# Tuning a minibinder against GlpE, swap by swap

The target was the thiosulfate sulfurtransferase GlpE from Thalassolituus: MSFECINIAEAKTLLEENEVRIADIRDAMSFNENHMKDAVNVNNENLPEFLQNTPRDTPLIVCCYHGNSSKQAAQFFAEQGYTRVFSLDGGFEMWKMAVPELCVR

The starting design was a 91-residue minibinder: MDELEEIINKIIDILDDIRGLVLDLKNFFEQREIIRRYIEENYDEDEAEEKLERLEERAKESIEEFKEQFYEEEQKLREYLSKLKDYLRRQ

Predicted structure:
């Protein structure tokens, strides 16, 4: 059970072709300031609810600040039985530069 | 854009990248602890031990990546601070 790393273009394609869940693992203040459209801020307090409410066959993009810590979280989700888990290369910092139209404040 | 403005803007960009890497590193350690606790609470001893070993392997890879990223940003910052010092000496 493992995850894949995807770049911005691959993530855009995935979002266009699927119903995708986006797990943003950054701190709440950073998330509230700006985040990927439709992302859920996943933390210690809501992790059980997120796992309970997100079907295991749902394509899942994991987003952090620069794409490093999201790999650890993506591995965790894959081990929880999610079959299509992706770590976003470059994180939200690259996403907001490349695709500002898919960000919300 | 004049030379000084270009140097300053680049330094600011580098500092923003470093800020993001520091936040990502902080997040990495926080997430590692959350995951460790979840594994310990939700799996039996043998299965938990196996999962914790994989977590450690992933953690080692992540730490090496952080080291490389910080080194790269440090080198960029050194370069542009040197450019700024040189500019100021010419004034």
């Amino acid at each position: 059970m493992s995850f894949e790393c995807i770049n911005i273009a691959e993530a855009k394609t995935l979002l266009e072709e699927n119903e995708v869940r986006i797990a943003d693992i950054r701190d709440a203040m950073s998330f509230n300031e700006n985040h990927m459209k439709d992302a859920v801020n996943v933390n210690n307090e809501n992790l059980p609810e997120f796992l309970q409410n997100t079907p295991r066959d749902t394509p899942l993009i994991v987003c952090c600040y620069h794409g490093n810590s999201s790999k650890q979280a993506a591995q965790f989700f894959a081990e929880q039985g999610y079959t299509r888990v992706f770590s976003l290369d470059g994180g939200f910092e690259m996403w907001k530069m490349a695709v500002p139209e898919l960000c919300v404040r | 854009m004049d030379e000084l403005e270009e140097i300053i803007n680049k330094i600011i960009d580098i500092l923003d990248d470093i800020r993001g890497l520091v936040l990502d590193l902080k997040n990495f350690f926080e997430q590692r602890e959350i995951i460790r606790r979840y594994i310990e609470e939700n799996y039996d001893e043998d299965e938990a031990e196996e999962k914790l070993e994989r977590l450690e392997e992933r953690a080692k890879e992540s730490i090496e990546e952080f080291k490389e990223q910080f080194y790269e940003e440090e080198q960029k910052l050194r370069e542009y601070l040197s450019k700024l010092k040189d500019y100021l000496r010419r004034q």

The site on GlpE included a loop from C64 to G67 and the following helix, which carries N68, S69, K71, Q72, F76 and E79. Target residues I25, N44 and E93 also bordered it. The binder met this surface mainly with its first and second helices.

All structures here were modelled, so every effect on binding is a prediction rather than a measurement. Each variant was built on, and compared with, the best design so far, called the reference. Swaps always refer to binder residues.

## I34V and L55Q

Predicted binding was stronger with I34V in helix 1 and L55Q in helix 2. Valine kept isoleucine's contact with target N44. Where leucine had rested against target Q72, glutamine hydrogen-bonded to it and also reached F76. An amide is a natural partner for another amide, though neither swap was tested alone. Both were carried forward.

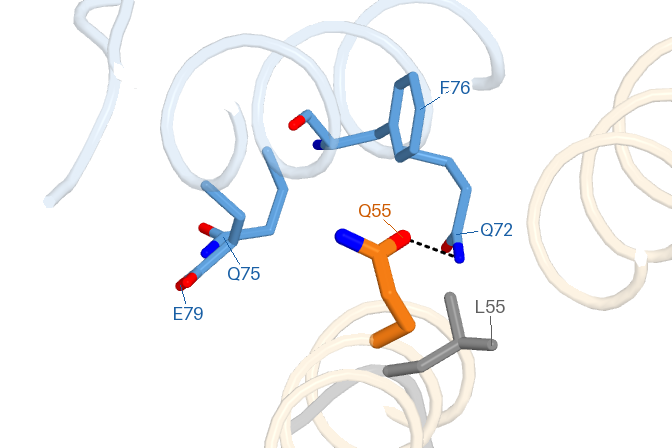
L55Q near target Q72, Q75, F76 and E79, with the old side chain in gray, the new one in orange and target residues in blue. In every panel, a dashed line is a polar contact in that particular model; the text follows the consensus of the predictions, so the two can differ.

## Q31M

The calculation favored Q31M in helix 1, and this variant became the reference. Both side chains lay against target I25. Methionine has no polar amide to bury, so it probably made a better neighbor for that hydrophobic residue.

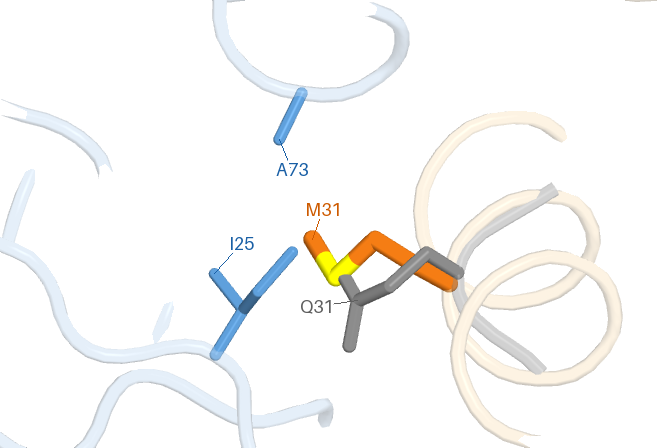
Q31M beside target I25 and A73.

## D24K and F28H

Together, D24K and F28H in helix 1 lowered predicted affinity. Aspartate had hydrogen-bonded to target S69 and the backbone of H66 and N68, whereas lysine bonded only to H66. Histidine bonded to target S69 but gave up phenylalanine's contact with Q72. Losing the backbone bonds was a plausible cost, since a lysine side chain cannot accept hydrogen bonds.

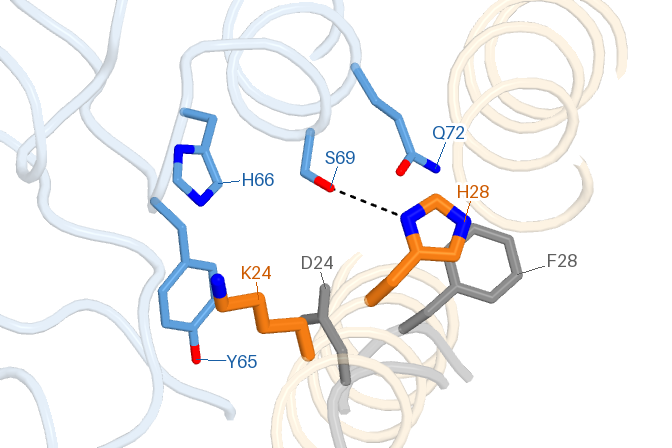
D24K and F28H near target Y65, H66, S69 and Q72, with the old binder overlaid on the new pose.

## G20T

With G20T in helix 1, the modelled interaction got stronger. Glycine had only grazed target Y65 and H66. Threonine hydrogen-bonded to H66 and nestled against it and target E93, apparently filling unused space with a small polar group. The swap was kept.

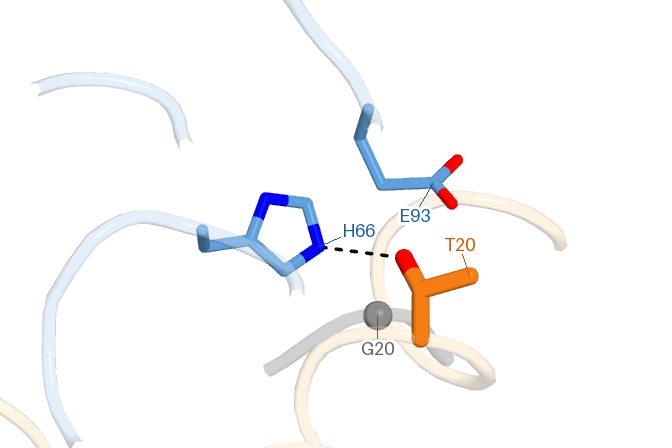
G20T beside target H66 and E93.

## R32K

R32K in helix 1 left predicted binding about the same and was not adopted. Arginine had leaned on target Q72, while lysine hardly reached it, suggesting that this packing contributed little.

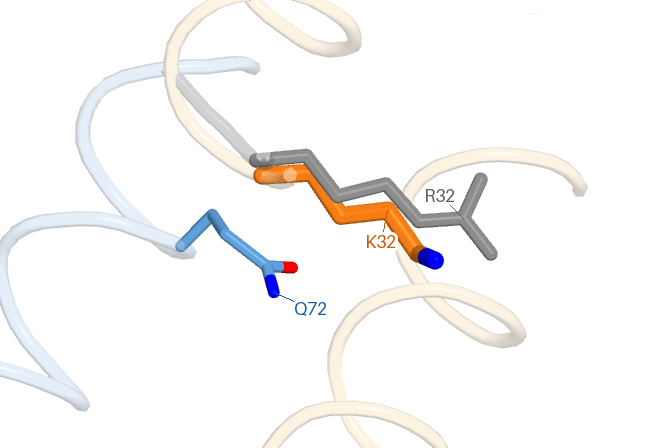
R32K next to target Q72.

## N27E

The helix 1 variant N27E was predicted to bind worse. Asparagine had hydrogen-bonded to target S69 and the backbone of I25, and had touched Y65. Glutamate merely lay against I25, perhaps leaving a longer, charged side chain in a tight spot without a partner.

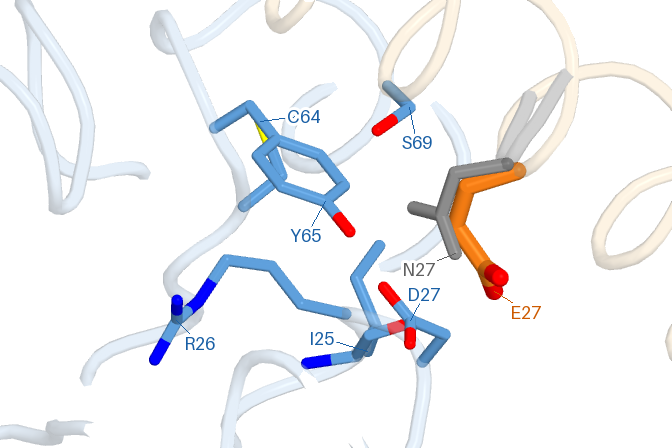
N27E among target I25, R26, D27, C64, Y65 and S69.

## N27A, F28N and R32S

Predicted affinity was higher with N27A, F28N and R32S, all in helix 1. Alanine surrendered the hydrogen bonds at position 27, but binder N28 and S32 both bonded to target Q72, which their predecessors had only packed against. Short polar groups around Q72 may have outweighed the loss, although the individual effects could not be separated. All three swaps entered the reference.

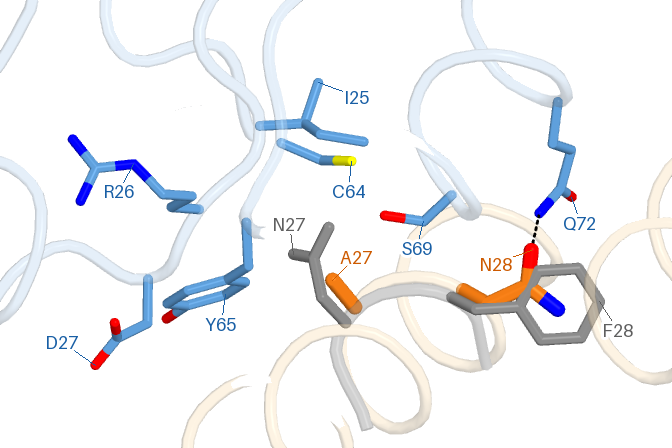
N27A and F28N near target I25, Y65, S69 and Q72.

## R37F

The calculation was largely indifferent to R37F in helix 1, so the reference stood. Arginine's hydrogen bond to target N44 gave way to a glancing contact, which suggests that the bond was dispensable.

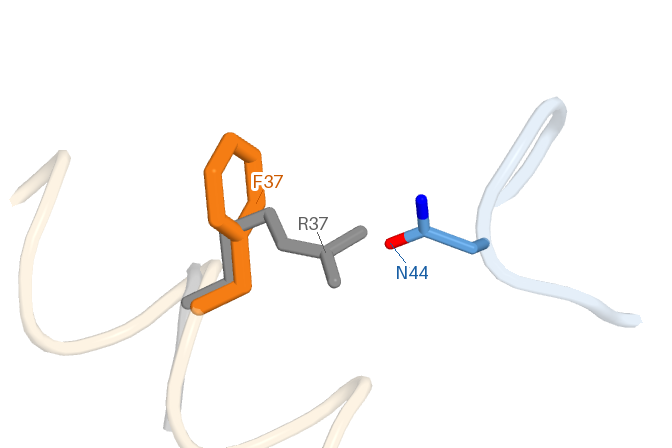
R37F next to target N44.

## E65Q and F66K

Predicted binding was far weaker with E65Q and F66K in helix 2. Neutral glutamine lost glutamate's salt bridge to target K71. Phenylalanine had only brushed target N68, and the lysine replacing it hydrogen-bonded to S69. Removing a negative charge and adding a positive one near K71 may have been costly, and binder T20 also lost its bond to target H66.

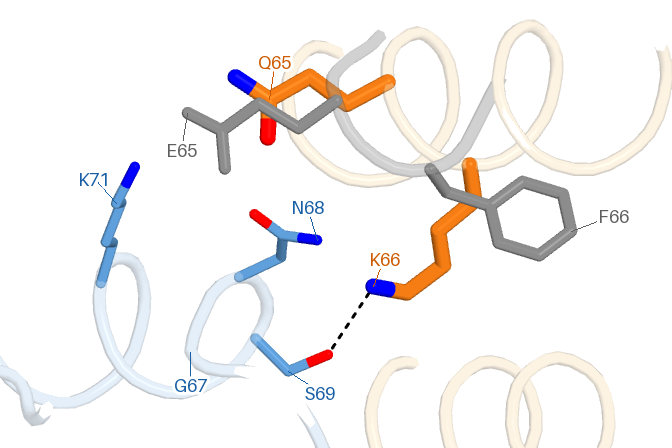
E65Q and F66K near target G67, N68, S69 and K71.

## R58Y

R58Y in helix 2 made little difference to predicted affinity and was left behind. Tyrosine preserved arginine's packing against target F3, Q72 and Q75, though not K71. Covering this surface may matter more than carrying a charge.

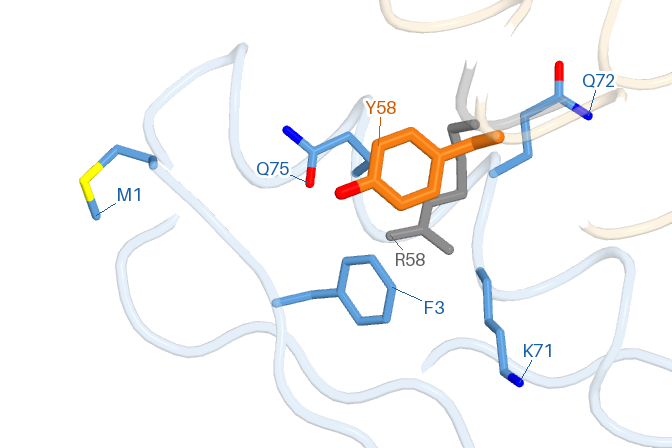
R58Y among target M1, F3, K71, Q72 and Q75.

## D24S and Y38P

The helix 1 pair D24S and Y38P was heavily disfavored by the calculation. The binder could not be placed reliably, so its new contacts are unknown. Aspartate had gripped the target backbone at H66, N68 and S69, and tyrosine had covered target L47, L51 and F76. Serine is shorter and uncharged, and proline tends to break helices, so either could have done damage.

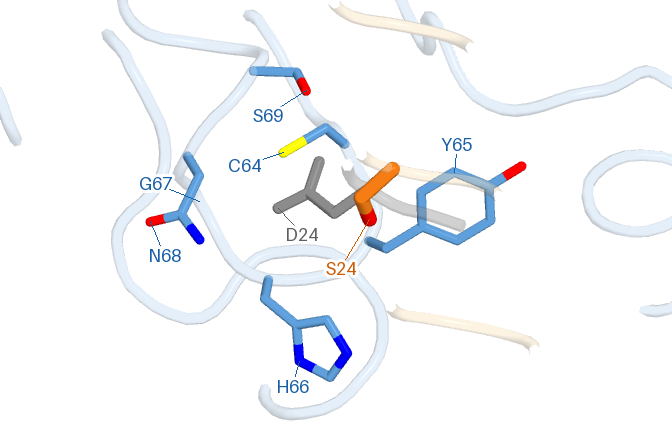
D24S beside target residues C64 to S69.

## N28L, S32D and V34I

The modelled interaction got weaker with N28L, S32D and V34I in helix 1. Leucine lost asparagine's hydrogen bonds to target Q72, and position 32 now bonded to Q72 only through its own backbone. Isoleucine still touched target N44 but lacked valine's contact with L47. The thinner network around Q72 offers one explanation for the combined result.

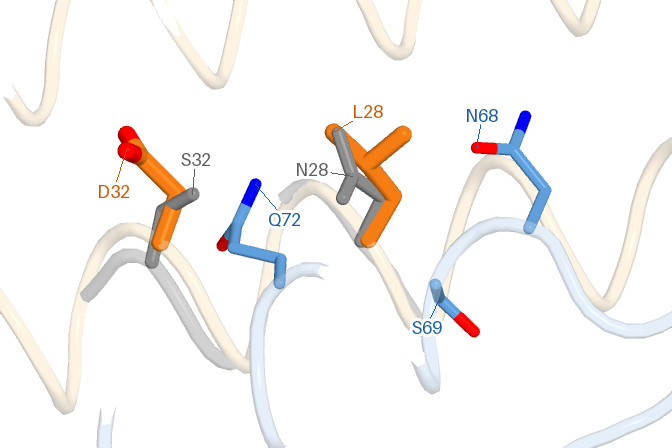
N28L and S32D near target N68, S69 and Q72.

## T20G

Going back to glycine with T20G lowered predicted affinity. The hydrogen bond to target H66 disappeared, along with close packing against Y65, H66 and E93. This mirrored the earlier swap, and threonine stayed.

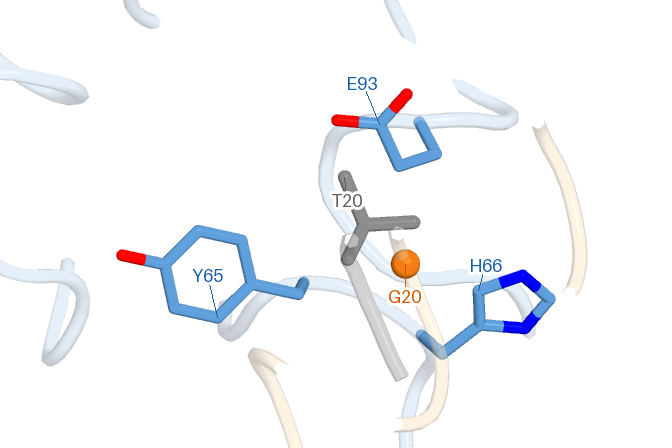
T20G beside target Y65, H66 and E93.

## L21N and D24F

A variant carrying L21N and D24F in helix 1 was predicted to bind much worse. Asparagine replaced leucine's packing against target H66 with a hydrogen bond. Phenylalanine touched target Y65, H66 and S69 but made none of aspartate's hydrogen bonds. Bulk seems a poor substitute for those bonds, though L21N may share the blame.

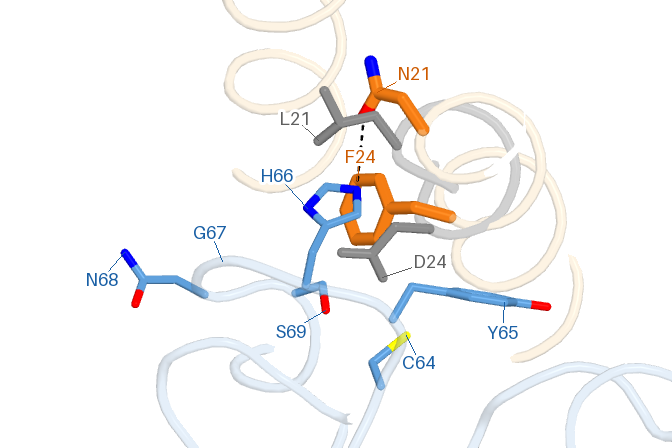
D24F and L21N along target residues C64 to S69.

## T20R and I35M

Predicted affinity was far lower with T20R and I35M in helix 1. Arginine formed a salt bridge with target E93, but lost threonine's bond to H66 and approached the target's positively charged K96. Methionine kept isoleucine's contacts with target Q72 and F76 and added A73. Meanwhile, binder D24 lost its bonds to the target backbone at H66 and N68, possibly because the large arginine disturbed the fit nearby.

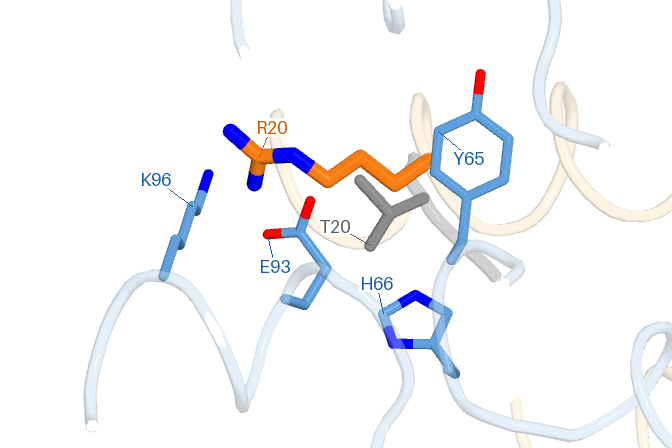
T20R among target Y65, H66, E93 and K96.

## A27H and K51Q

Combining A27H in helix 1 with K51Q in helix 2 made the modelled interaction much weaker. Histidine pressed against target I25, which alanine had scarcely reached, and bonded to its backbone. Glutamine lost lysine's salt bridge to target E79. Binder D24 again let go of the target backbone at H66 and N68. Crowding at position 27, the missing charge pair, or both could account for the drop.

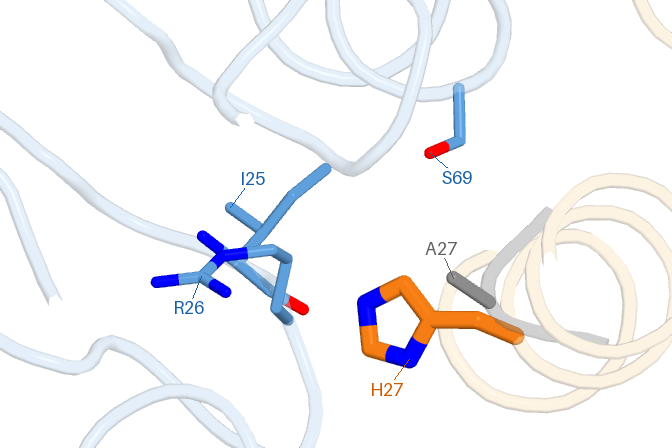
A27H near target I25, R26 and S69.

## R37Y

Predicted binding was essentially unchanged by R37Y in helix 1, and the swap was not kept. Like phenylalanine before it, tyrosine only skimmed target N44, again implying that arginine's hydrogen bond added little.

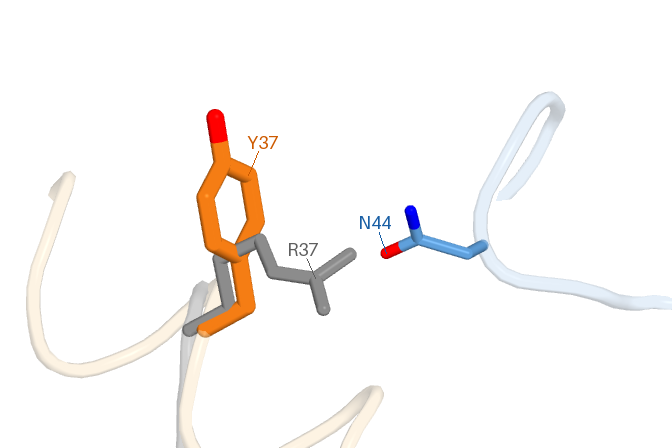
R37Y next to target N44.

## The final design

The best design carried G20T, N27A, F28N, Q31M, R32S, I34V and L55Q: MDELEEIINKIIDILDDIRTLVLDLKANFEMSEVIRRYIEENYDEDEAEEKLERQEERAKESIEEFKEQFYEEEQKLREYLSKLKDYLRRQ

It was predicted to bind far better than the starting design, and its interface was modelled with confidence.

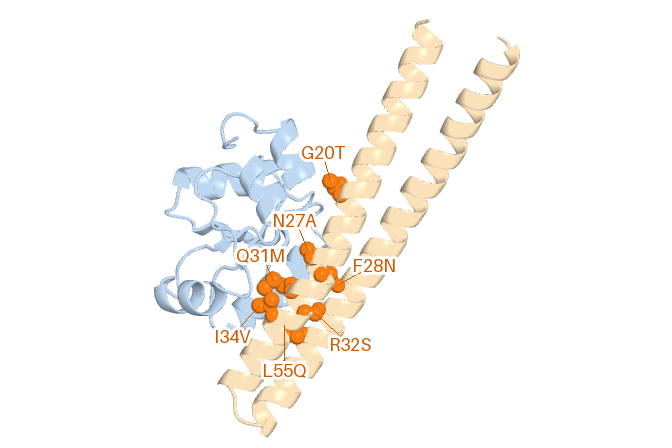
The whole final complex, with the target in pale blue, the binder in pale orange and side chains that differ from the start as orange spheres.

## What GlpE wants from a binder

At the target's loop, the predictions favored aspartate at binder position 24, bonded to the backbone of H66, N68 and S69. Every variant that replaced it had weaker predicted binding, though each also carried another swap. Threonine at position 20, facing target H66, had more direct support, having beaten glycine in both directions.

Along the target's helix, the favored designs offered Q72 neutral polar partners at binder positions 28 and 32, alongside glutamine at 55 and a small alanine at 27. They set methionine at 31 against target I25 and kept binder I35, Y38 and I39 around target F76. They also paired binder E65 with target K71 and binder K51 with target E79. Positions 37 and 58 tolerated aromatic rings without benefit.

The predictions argued against glutamate at 27 and glycine at 20. Less directly, the combined swaps cautioned against bulky residues at either position, proline within helix 1 and giving up those charge pairs. New contacts were no guarantee of improvement, especially when binder D24 lost its hold on the target backbone.